Interviewer: What surface of the target does the binder cover?

Designer: The target is a THAP-type domain-containing protein from the TACK group, possibly just one domain of it. The binder, an antibody Fv, covers an aspartate-rich loop and the helices beside it. All structures and outcomes here are computed predictions, unchecked by experiment.

Interviewer: Here are the sequences, numbered sequentially along each chain rather than by an antibody scheme.

Target: MGKVEKGITCSVLGCQESADRSMSLAKAKMSQDLDFDNSKKRVYLCRNHYKDWKKSSKEDRENERMRWN

Starting design: VH: EVQLVESGGGLVKPGGSLKLSCAASGFTFSYYRMSWVRQTPEKRLEWVAMITAYKAKTYYPDSVKGRFTISRDNAKNTLYLQMSSLRSEDTAMYYCARNNQLIGMQYWGQGTLVTVSA VL: DIQMTQSPASQSASLGESVTITCLASQTINDDLAWYQQKPGKSPQLLIYAASNLFDGVPSRFSGSGSGTKFSFKISSLQAEDFVSYYCQQYFSIPYTFGGGTKLEIK

Backbone model:
């Protein structure tokens, strides 16, 4: 589970919200909309940006599954 | 098959304006980041604009910021570059490209030539 | 901005030889580096992404290595069609930037 310890700020550039979820940088970069501080291996997302990530990464996640067939 | 076809290049005087188009096919255009990349007569490649897929957020290098505007029409599967206040150093072949944060510029169009000359 | 310094600017070689092209990044780009081939009169074509991964359909004689700031691109057993231009590009951070290019010429 990608839960985040208190006090960690969302990794989306320009965001100052408290983070709610975490994922690897590689998984985060499947987003076609969100931009991150790429110097870190983990990306932390606030609730709103996690919802945005789910929408904007859907095609890349589905293409990855098809490639593994 | 992914295809990108640029158009709208031509000869323009310094200070002038020009709007480039890129027609996309063979993929769901609205799902992808798109970029414009130019190649100068000296063969240097320079990224000049990017637009994100869902929220259509735009990014530019300082060299064109304030003069170039990237936009997209997802209903028409078309990417645009509005260029204004053109300078001689903007002379280049302009390519559109589908880009991805994990891979870079996967697919490129054939380019459209912009010449800025008095 | 991240500067990409590509060397050499040109290189001569014979068929069947191997060549290595280098890109240096002015700061870490992890492995967010692509290599492109550009034939005369054509647009660039992706060969390698993430420093070392061959793009689909790219012959295995092309390879890439490196991470951080120093990256290498190698062509083993040069074929006639390989004597064209090559560019590296970082996609770690905006603005995305390219190396200056390497023109590979037959000896």
């Amino acid at each position: 589970m990608g839960k985040v310890e208190k006090g960690i700020t969302c990794s989306v550039l320009g965001c100052q919200e408290s983070a709610d979820r975490s994922m690897s940088l590689a998984k985060a970069k499947m987003s076609q909309d969100l931009d991150f501080d790429n110097s870190k291996k983990r990306v932390y997302l606030c609730r709103n940006h996690y919802k945005d990530w789910k929408k904007s990464s859907k095609e890349d996640r589905e293409n990855e599954r098809m490639r593994w067939n | 098959e992914v295809q990108l076809v640029e158009s709208g290049g031509g000869l323009v005087k310094p200070g002038g304006s020009l709007k480039l188009s890129c027609a996309a096919s063979g993929f769901t255009f609205s799902y992808y980041r798109m970029s414009w990349v130019r190649q100068t007569p000296e063969k240097r490649l320079e990224w000049v604009a990017m637009i994100t897929a869902y929220k259509a957020k735009t990014y530019y290098p300082d060299s064109v910021k304030g003069r170039f505007t990237i936009s997209r029409d997802n209903a028409k599967n078309t990417l645009y570059l509005q260029m204004s206040s053109l300078r001689s150093e903007d002379t280049a072949m302009y390519y559109c490209a589908r880009n991805n944060q994990l891979i870079g510029m996967q697919y490129w169009g054939q380019g459209t030539l912009v010449t800025v000359s008095a | 901005d991240i500067q990409m310094t590509q060397s050499p600017a040109s290189q001569s070689a014979s068929l069947g030889e191997s060549v290595t092209i280098t890109c240096l990044a002015s700061q870490t780009i992890n492995d967010d580096l692509a290599w492109y081939q550009q034939k005369p009169g054509k647009s660039p074509q992706l060969l390698i992404y993430a420093a070392s991964n061959l793009f689909d359909g790219v012959p295995s004689r092309f390879s890439g290595s490196g991470s951080g700031t120093k990256f290498s691109f190698k062509i083993s057993s040069l074929q006639a069609e390989d004597f064209v231009s090559y560019y590296c590009q970082q996609y770690f951070s905006i603005p995305y930037t390219f190396g200056g290019g390497t023109k590979l010429e037959i000896k």

What is the expected outcome of asparagine in place of heavy-chain Tyr31, with serine in place of heavy-chain Tyr54?

Designer: Improved binding is predicted. Tyr31 rests against target Glu59, whereas asparagine hydrogen-bonds to it. Serine gives up the tyrosine's contact with target Lys55, but keeps the backbone hydrogen bond to target Asp33 and adds one from its hydroxyl. Small polar groups seem to suit these carboxylates, though neither change can be credited alone. Both are carried forward.

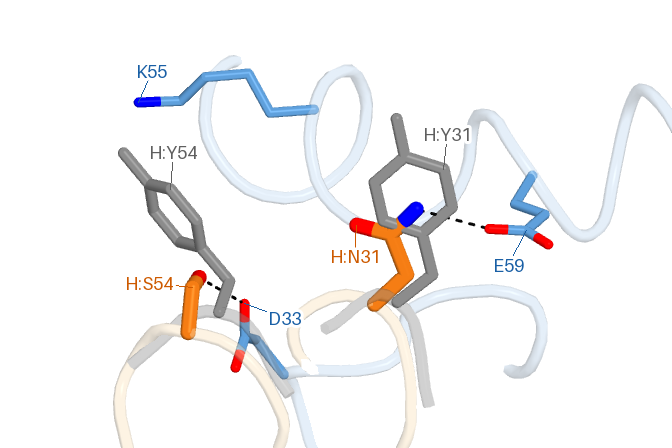
Heavy-chain Ser54 and Asn31 with target Asp33, Lys55 and Glu59; old side chains are gray, new ones orange and target residues blue. Only one of the repeated predictions is pictured each time, with dashes for its possible hydrogen bonds; the discussion ignores those that don't recur across predictions.

Interviewer: Is it predicted to bind better with histidine in place of heavy-chain Arg33, valine in place of heavy-chain Ala56 and glutamine in place of light-chain Asp32?

Designer: No, far worse, the model predicts, and it finds no reliable docking. Arg33 hydrogen-bonds to the target loop's backbone and forms a salt bridge with target Asp35. Light-chain Asp32 pairs with target Lys29, while Ala56 only grazes the loop. Removing those charge pairs is a plausible cause.

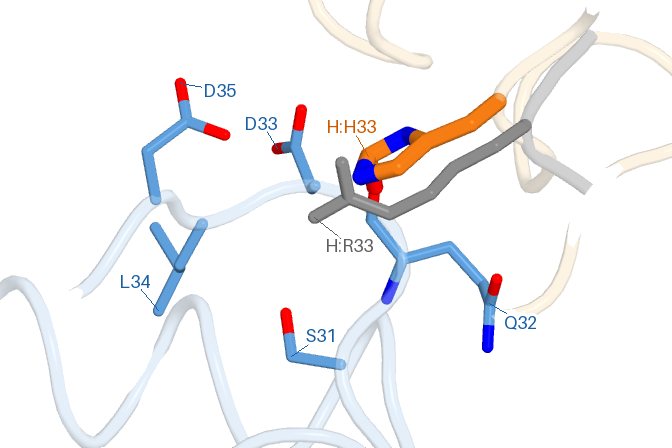
Histidine in place of heavy-chain Arg33, with target Ser31 through Asp35.

Interviewer: After aspartate in place of heavy-chain Asn31 and glutamate in place of heavy-chain Lys55, is it expected to bind more or less avidly?

Designer: Less avidly, by prediction. Position 31 trades its hydrogen bond for a negative charge beside target Glu59. Lys55 touches target Asp33 and forms a salt bridge with target Asp52, but glutamate holds no lasting contact. This acidic surface probably repels added acids.

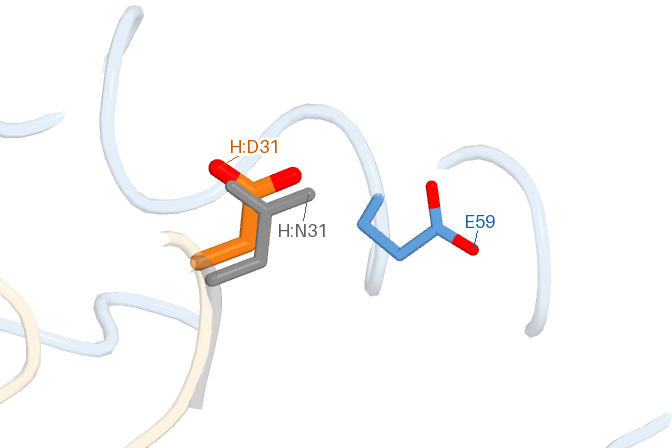
Aspartate in place of heavy-chain Asn31, with target Glu59.

Interviewer: Take leucine in place of Asn31, histidine in place of Arg33 and glutamate in place of Leu102, all heavy-chain. My colleague expects this to bind more poorly than the best design so far. Is that true?

Designer: The prediction agrees, by a wide margin, and gives no trustworthy arrangement. Leucine cannot replace the hydrogen bond to target Glu59, and glutamate puts charge where Leu102 lies against target Lys29 and Met30. Histidine, shorter than arginine and mostly neutral, again falls under suspicion, though it is not isolated.

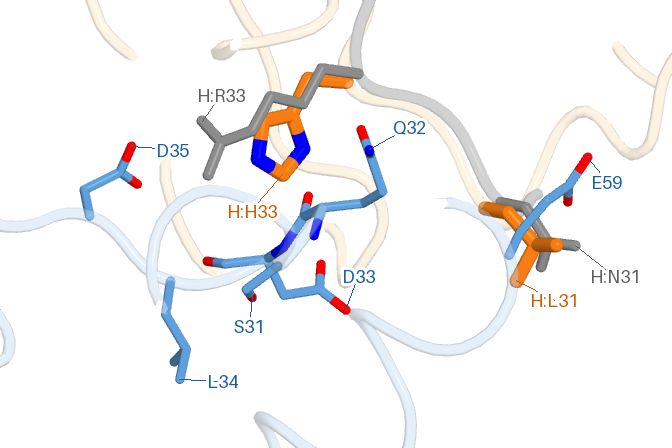
Heavy-chain His33 and Leu31 laid onto the earlier design's pose, with target Ser31 through Asp35 and Glu59.

Interviewer: Is a variant with tyrosine in place of Asn31, arginine in place of Ser54 and glutamate in place of Leu102, all heavy-chain, predicted to be stronger or weaker?

Designer: Weaker, as modelled. Tyrosine leans on target Glu59 without the hydrogen bond. Arginine reaches the backbone of target Lys55 but loses serine's side-chain bond to target Asp33. Glu102 still touches target Lys29 and Met30, yet sits near the like charge of target Asp60. This variant keeps Arg33 and still docks, which adds to the suspicion about replacing it.

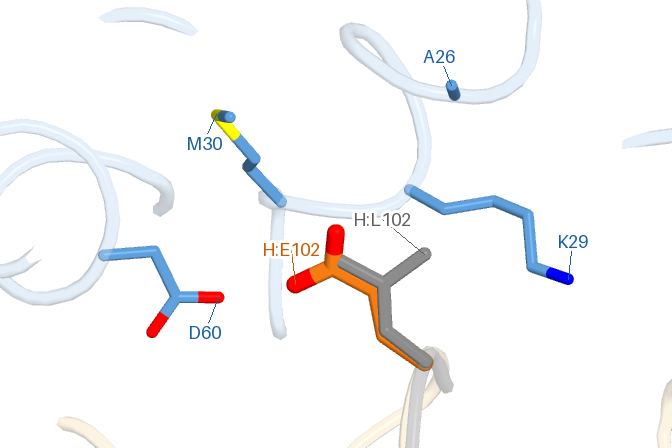
Glutamate in place of heavy-chain Leu102, with target Ala26, Lys29, Met30 and Asp60.

Interviewer: Tell me whether tyrosine in place of heavy-chain Lys55, with arginine in place of light-chain Ser93, leaves modelled binding better or worse.

Designer: Neither; predicted binding looks about equal. Tyrosine swaps the salt bridge to target Asp52 for a hydrogen bond, keeps the contacts with target Asp33 and adds packing against target Leu34, perhaps an even trade. Ser93 has no lasting contact, and arginine only brushes target Asp37 and Ser39. Neither change is kept.

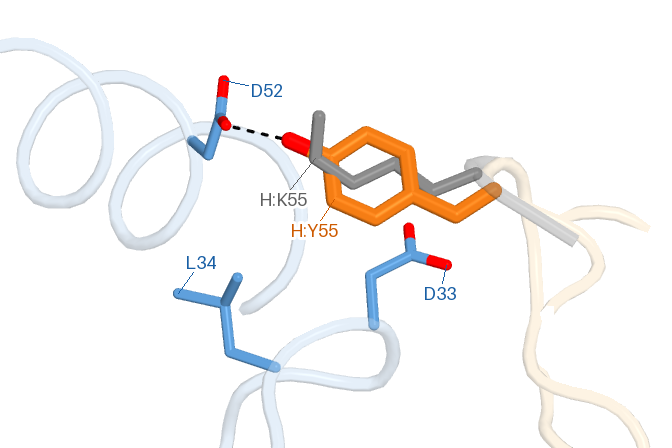
Tyrosine in place of heavy-chain Lys55, with target Asp33, Leu34 and Asp52.

Interviewer: What do you expect from histidine in place of heavy-chain Tyr32?

Designer: Probably improved binding, going by the prediction. Both rings touch and hydrogen-bond to target Glu59, so the local contacts don't explain it. Nearby, heavy-chain Arg33 and Gln101 gain hydrogen bonds to target Gln32, so the smaller ring may let its neighbours settle better. This becomes the best design so far.

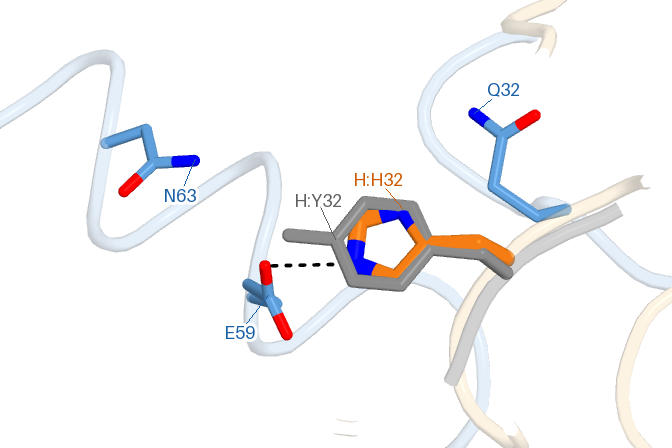
Histidine in place of heavy-chain Tyr32, with target Gln32, Glu59 and Asn63.

Interviewer: Is that design predicted to bind better with just tyrosine in place of heavy-chain Lys55?

Designer: No, about the same, in the prediction. Again a hydrogen bond to target Asp52 and packing on target Leu34 replace the salt bridge. A positive charge seems optional here. Lysine stays for now.

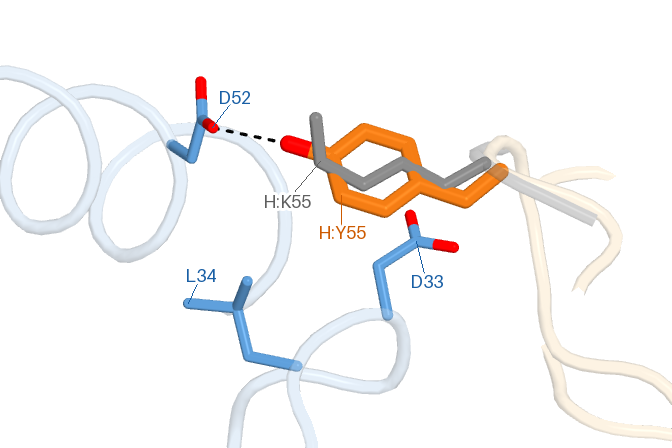
Tyrosine in place of heavy-chain Lys55, beside target Asp33, Leu34 and Asp52.

Interviewer: After arginine in place of heavy-chain Lys55 and tryptophan in place of light-chain Phe92, is computed binding more or less avid?

Designer: Less avid, the model suggests. Despite its charge, arginine fails to maintain lysine's contacts with target Asp33 and Asp52. The bulkier tryptophan keeps phenylalanine's backbone hydrogen bond and packing with target Asn38, but loses target Ser39. Either could contribute.

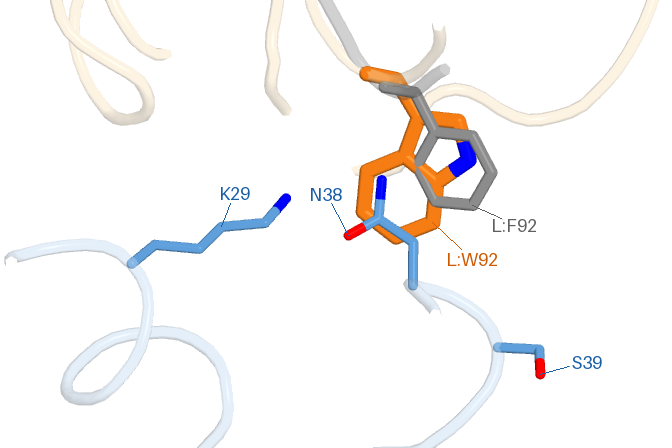
Tryptophan in place of light-chain Phe92, with target Lys29, Asn38 and Ser39.

Interviewer: My colleague expects poorer binding from tyrosine in place of heavy-chain Lys55 plus arginine in place of light-chain Ser93, now alongside heavy-chain His32. Your opinion?

Designer: No, predicted binding is comparable. Tyrosine makes the same exchange at target Asp52 and Leu34, and Arg93, like the serine, finds no stable partner. The best design so far stands.

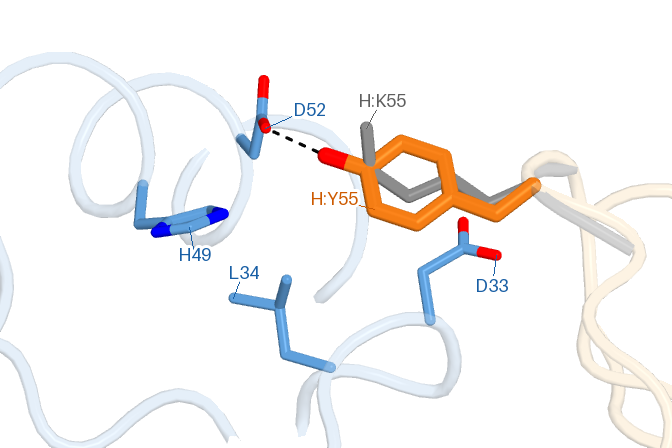
Tyrosine in place of heavy-chain Lys55, with target Asp33, Leu34, His49 and Asp52.

Interviewer: Is a variant with aspartate in place of heavy-chain Arg33 and arginine in place of light-chain Asn30 expected to be stronger or weaker?

Designer: Much weaker, by prediction, with no dependable placement on the target. Asn30 only skims target Asn38, whereas Arg33 holds target Gln32, Leu34 and Asp35. Aspartate cannot donate arginine's hydrogen bonds and would face a like charge at Asp35, so it is the likelier cause.

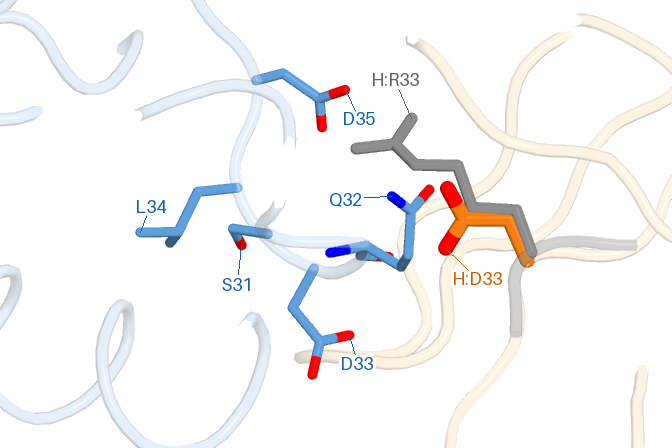
Aspartate in place of heavy-chain Arg33, laid onto the earlier design's pose, with target Ser31 through Asp35.

Interviewer: Tell me whether proline in place of light-chain Phe92 leaves predicted binding better or worse.

Designer: Worse, as computed. Proline touches target Lys29 and Asn38, but the backbone hydrogen bond to Asn38 and the packing against target Ser39 disappear. Heavy-chain Gln101 also loses its bond to the backbone of target Lys29. Proline's rigid ring may constrain the loop unhelpfully while offering less surface than phenylalanine.

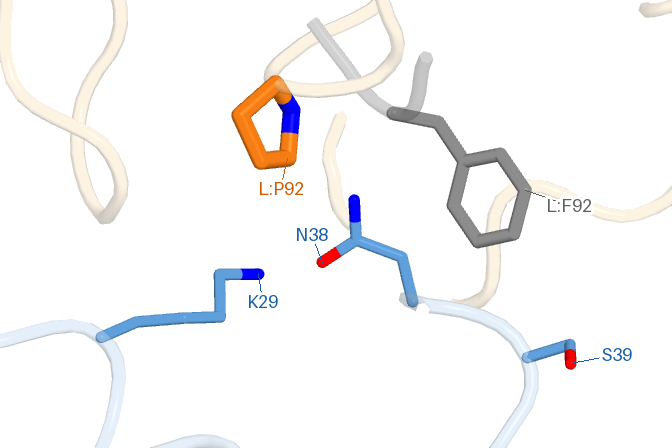
Proline in place of light-chain Phe92, with target Lys29, Asn38 and Ser39.

Interviewer: What is the expected outcome of tyrosine in place of heavy-chain Lys55, histidine in place of heavy-chain Asn100 and arginine in place of light-chain Ser93?

Designer: Improved binding is expected. Asn100 hydrogen-bonds only to target Asp60, while histidine bonds to and lies against both Asp60 and target Gln32. Tyr55 behaves as before, and Arg93 stays unengaged. Those two together made no evident difference, so the gain points to histidine, whose polar ring can span both partners. Light-chain Asp56 also gains a salt bridge to target Arg67, although heavy-chain Arg33, Gln101 and Leu102 each shed a contact. All three changes are carried forward.

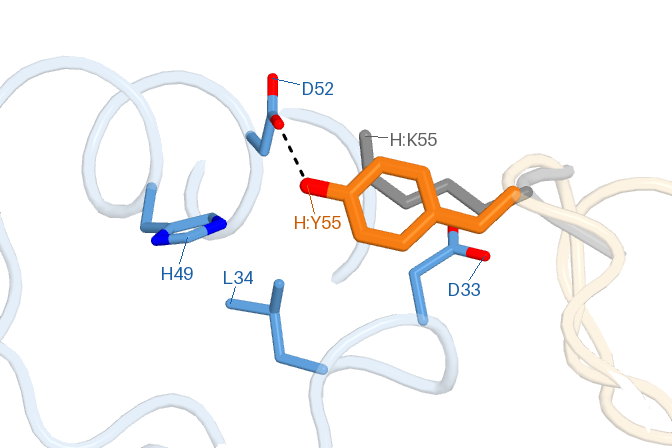
Tyrosine in place of heavy-chain Lys55, among target Asp33, Leu34, His49 and Asp52.

Interviewer: Is it predicted to bind better with isoleucine in place of both heavy-chain Tyr55 and Leu102, and glutamate in place of light-chain Asp32?

Designer: No, it is predicted to bind worse. Ile55 cannot hydrogen-bond to target Asp52 and loses target Leu34. Ile102 keeps target Lys29 but loses target Ala26. Light-chain Glu32 retains the salt bridge to Lys29 and adds a hydrogen bond to target Asn38, while the bridge to target Arg67 goes. The losses apparently outweigh the gains.

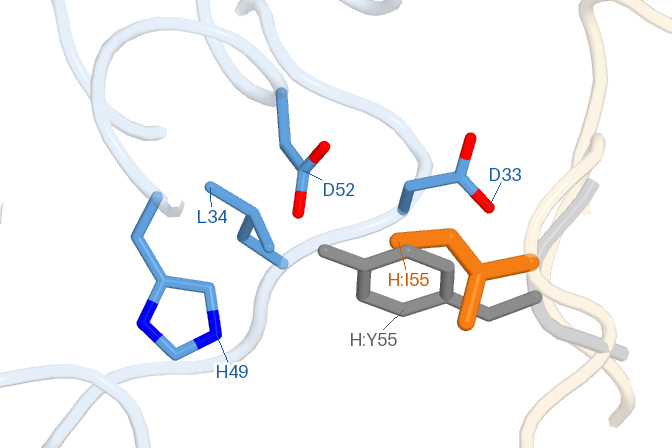
Isoleucine in place of heavy-chain Tyr55, with target Asp33, Leu34, His49 and Asp52.

Interviewer: After arginine alone in place of heavy-chain Tyr55, is it expected to bind more or less avidly?

Designer: Less avidly, the prediction says. Arginine just grazes target Asp33, abandoning tyrosine's contacts with target Leu34 and Asp52. Since lysine and tyrosine both engage Asp52, fit seems to matter more than positive charge.

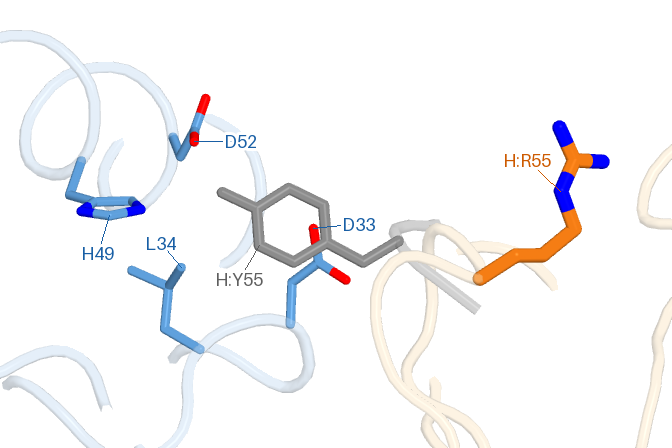
Arginine in place of heavy-chain Tyr55, with target Asp33, Leu34, His49 and Asp52.

Interviewer: Which design is best overall?

Designer: The one with heavy-chain Asn31, His32, Ser54, Tyr55 and His100, plus light-chain Arg93. Its interface is confidently modelled, and it is predicted to bind far better than the start.

Final design: VH: EVQLVESGGGLVKPGGSLKLSCAASGFTFSNHRMSWVRQTPEKRLEWVAMITASYAKTYYPDSVKGRFTISRDNAKNTLYLQMSSLRSEDTAMYYCARNHQLIGMQYWGQGTLVTVSA VL: DIQMTQSPASQSASLGESVTITCLASQTINDDLAWYQQKPGKSPQLLIYAASNLFDGVPSRFSGSGSGTKFSFKISSLQAEDFVSYYCQQYFRIPYTFGGGTKLEIK

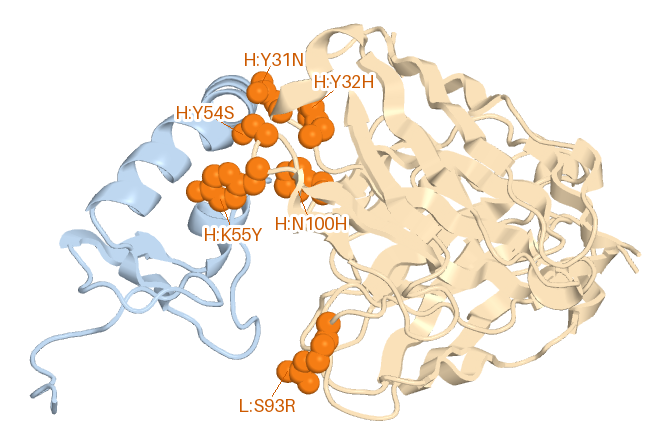
The final complex, with the target pale blue, the binder pale orange and side chains that differ from the start as orange spheres.

Interviewer: What does this target want from a binder?

Designer: The predictions favor hydrogen-bond donors facing its acidic residues. On the heavy chain, that means Arg33 for the target loop's backbone and Asp35, Asn31 and His32 for target Glu59, Ser54 for target Asp33, and His100 for target Gln32 and Asp60. Position 55 suits tyrosine or lysine, either of which engages target Asp52. Gln101 bonds to the loop's backbone, and Leu102 supplies nonpolar packing against target Ala26 and Lys29.

On the light chain, they favor acidic Asp32 and Asp56 opposite target Lys29 and Arg67, and Phe92 against target Asn38 and Ser39. Arg93 shows no benefit of its own.

They disfavor arginine at heavy-chain 55 and proline at light-chain 92. From combined changes, they also caution against acids at heavy-chain 31, 55 or 102 and, above all, against replacing heavy-chain Arg33.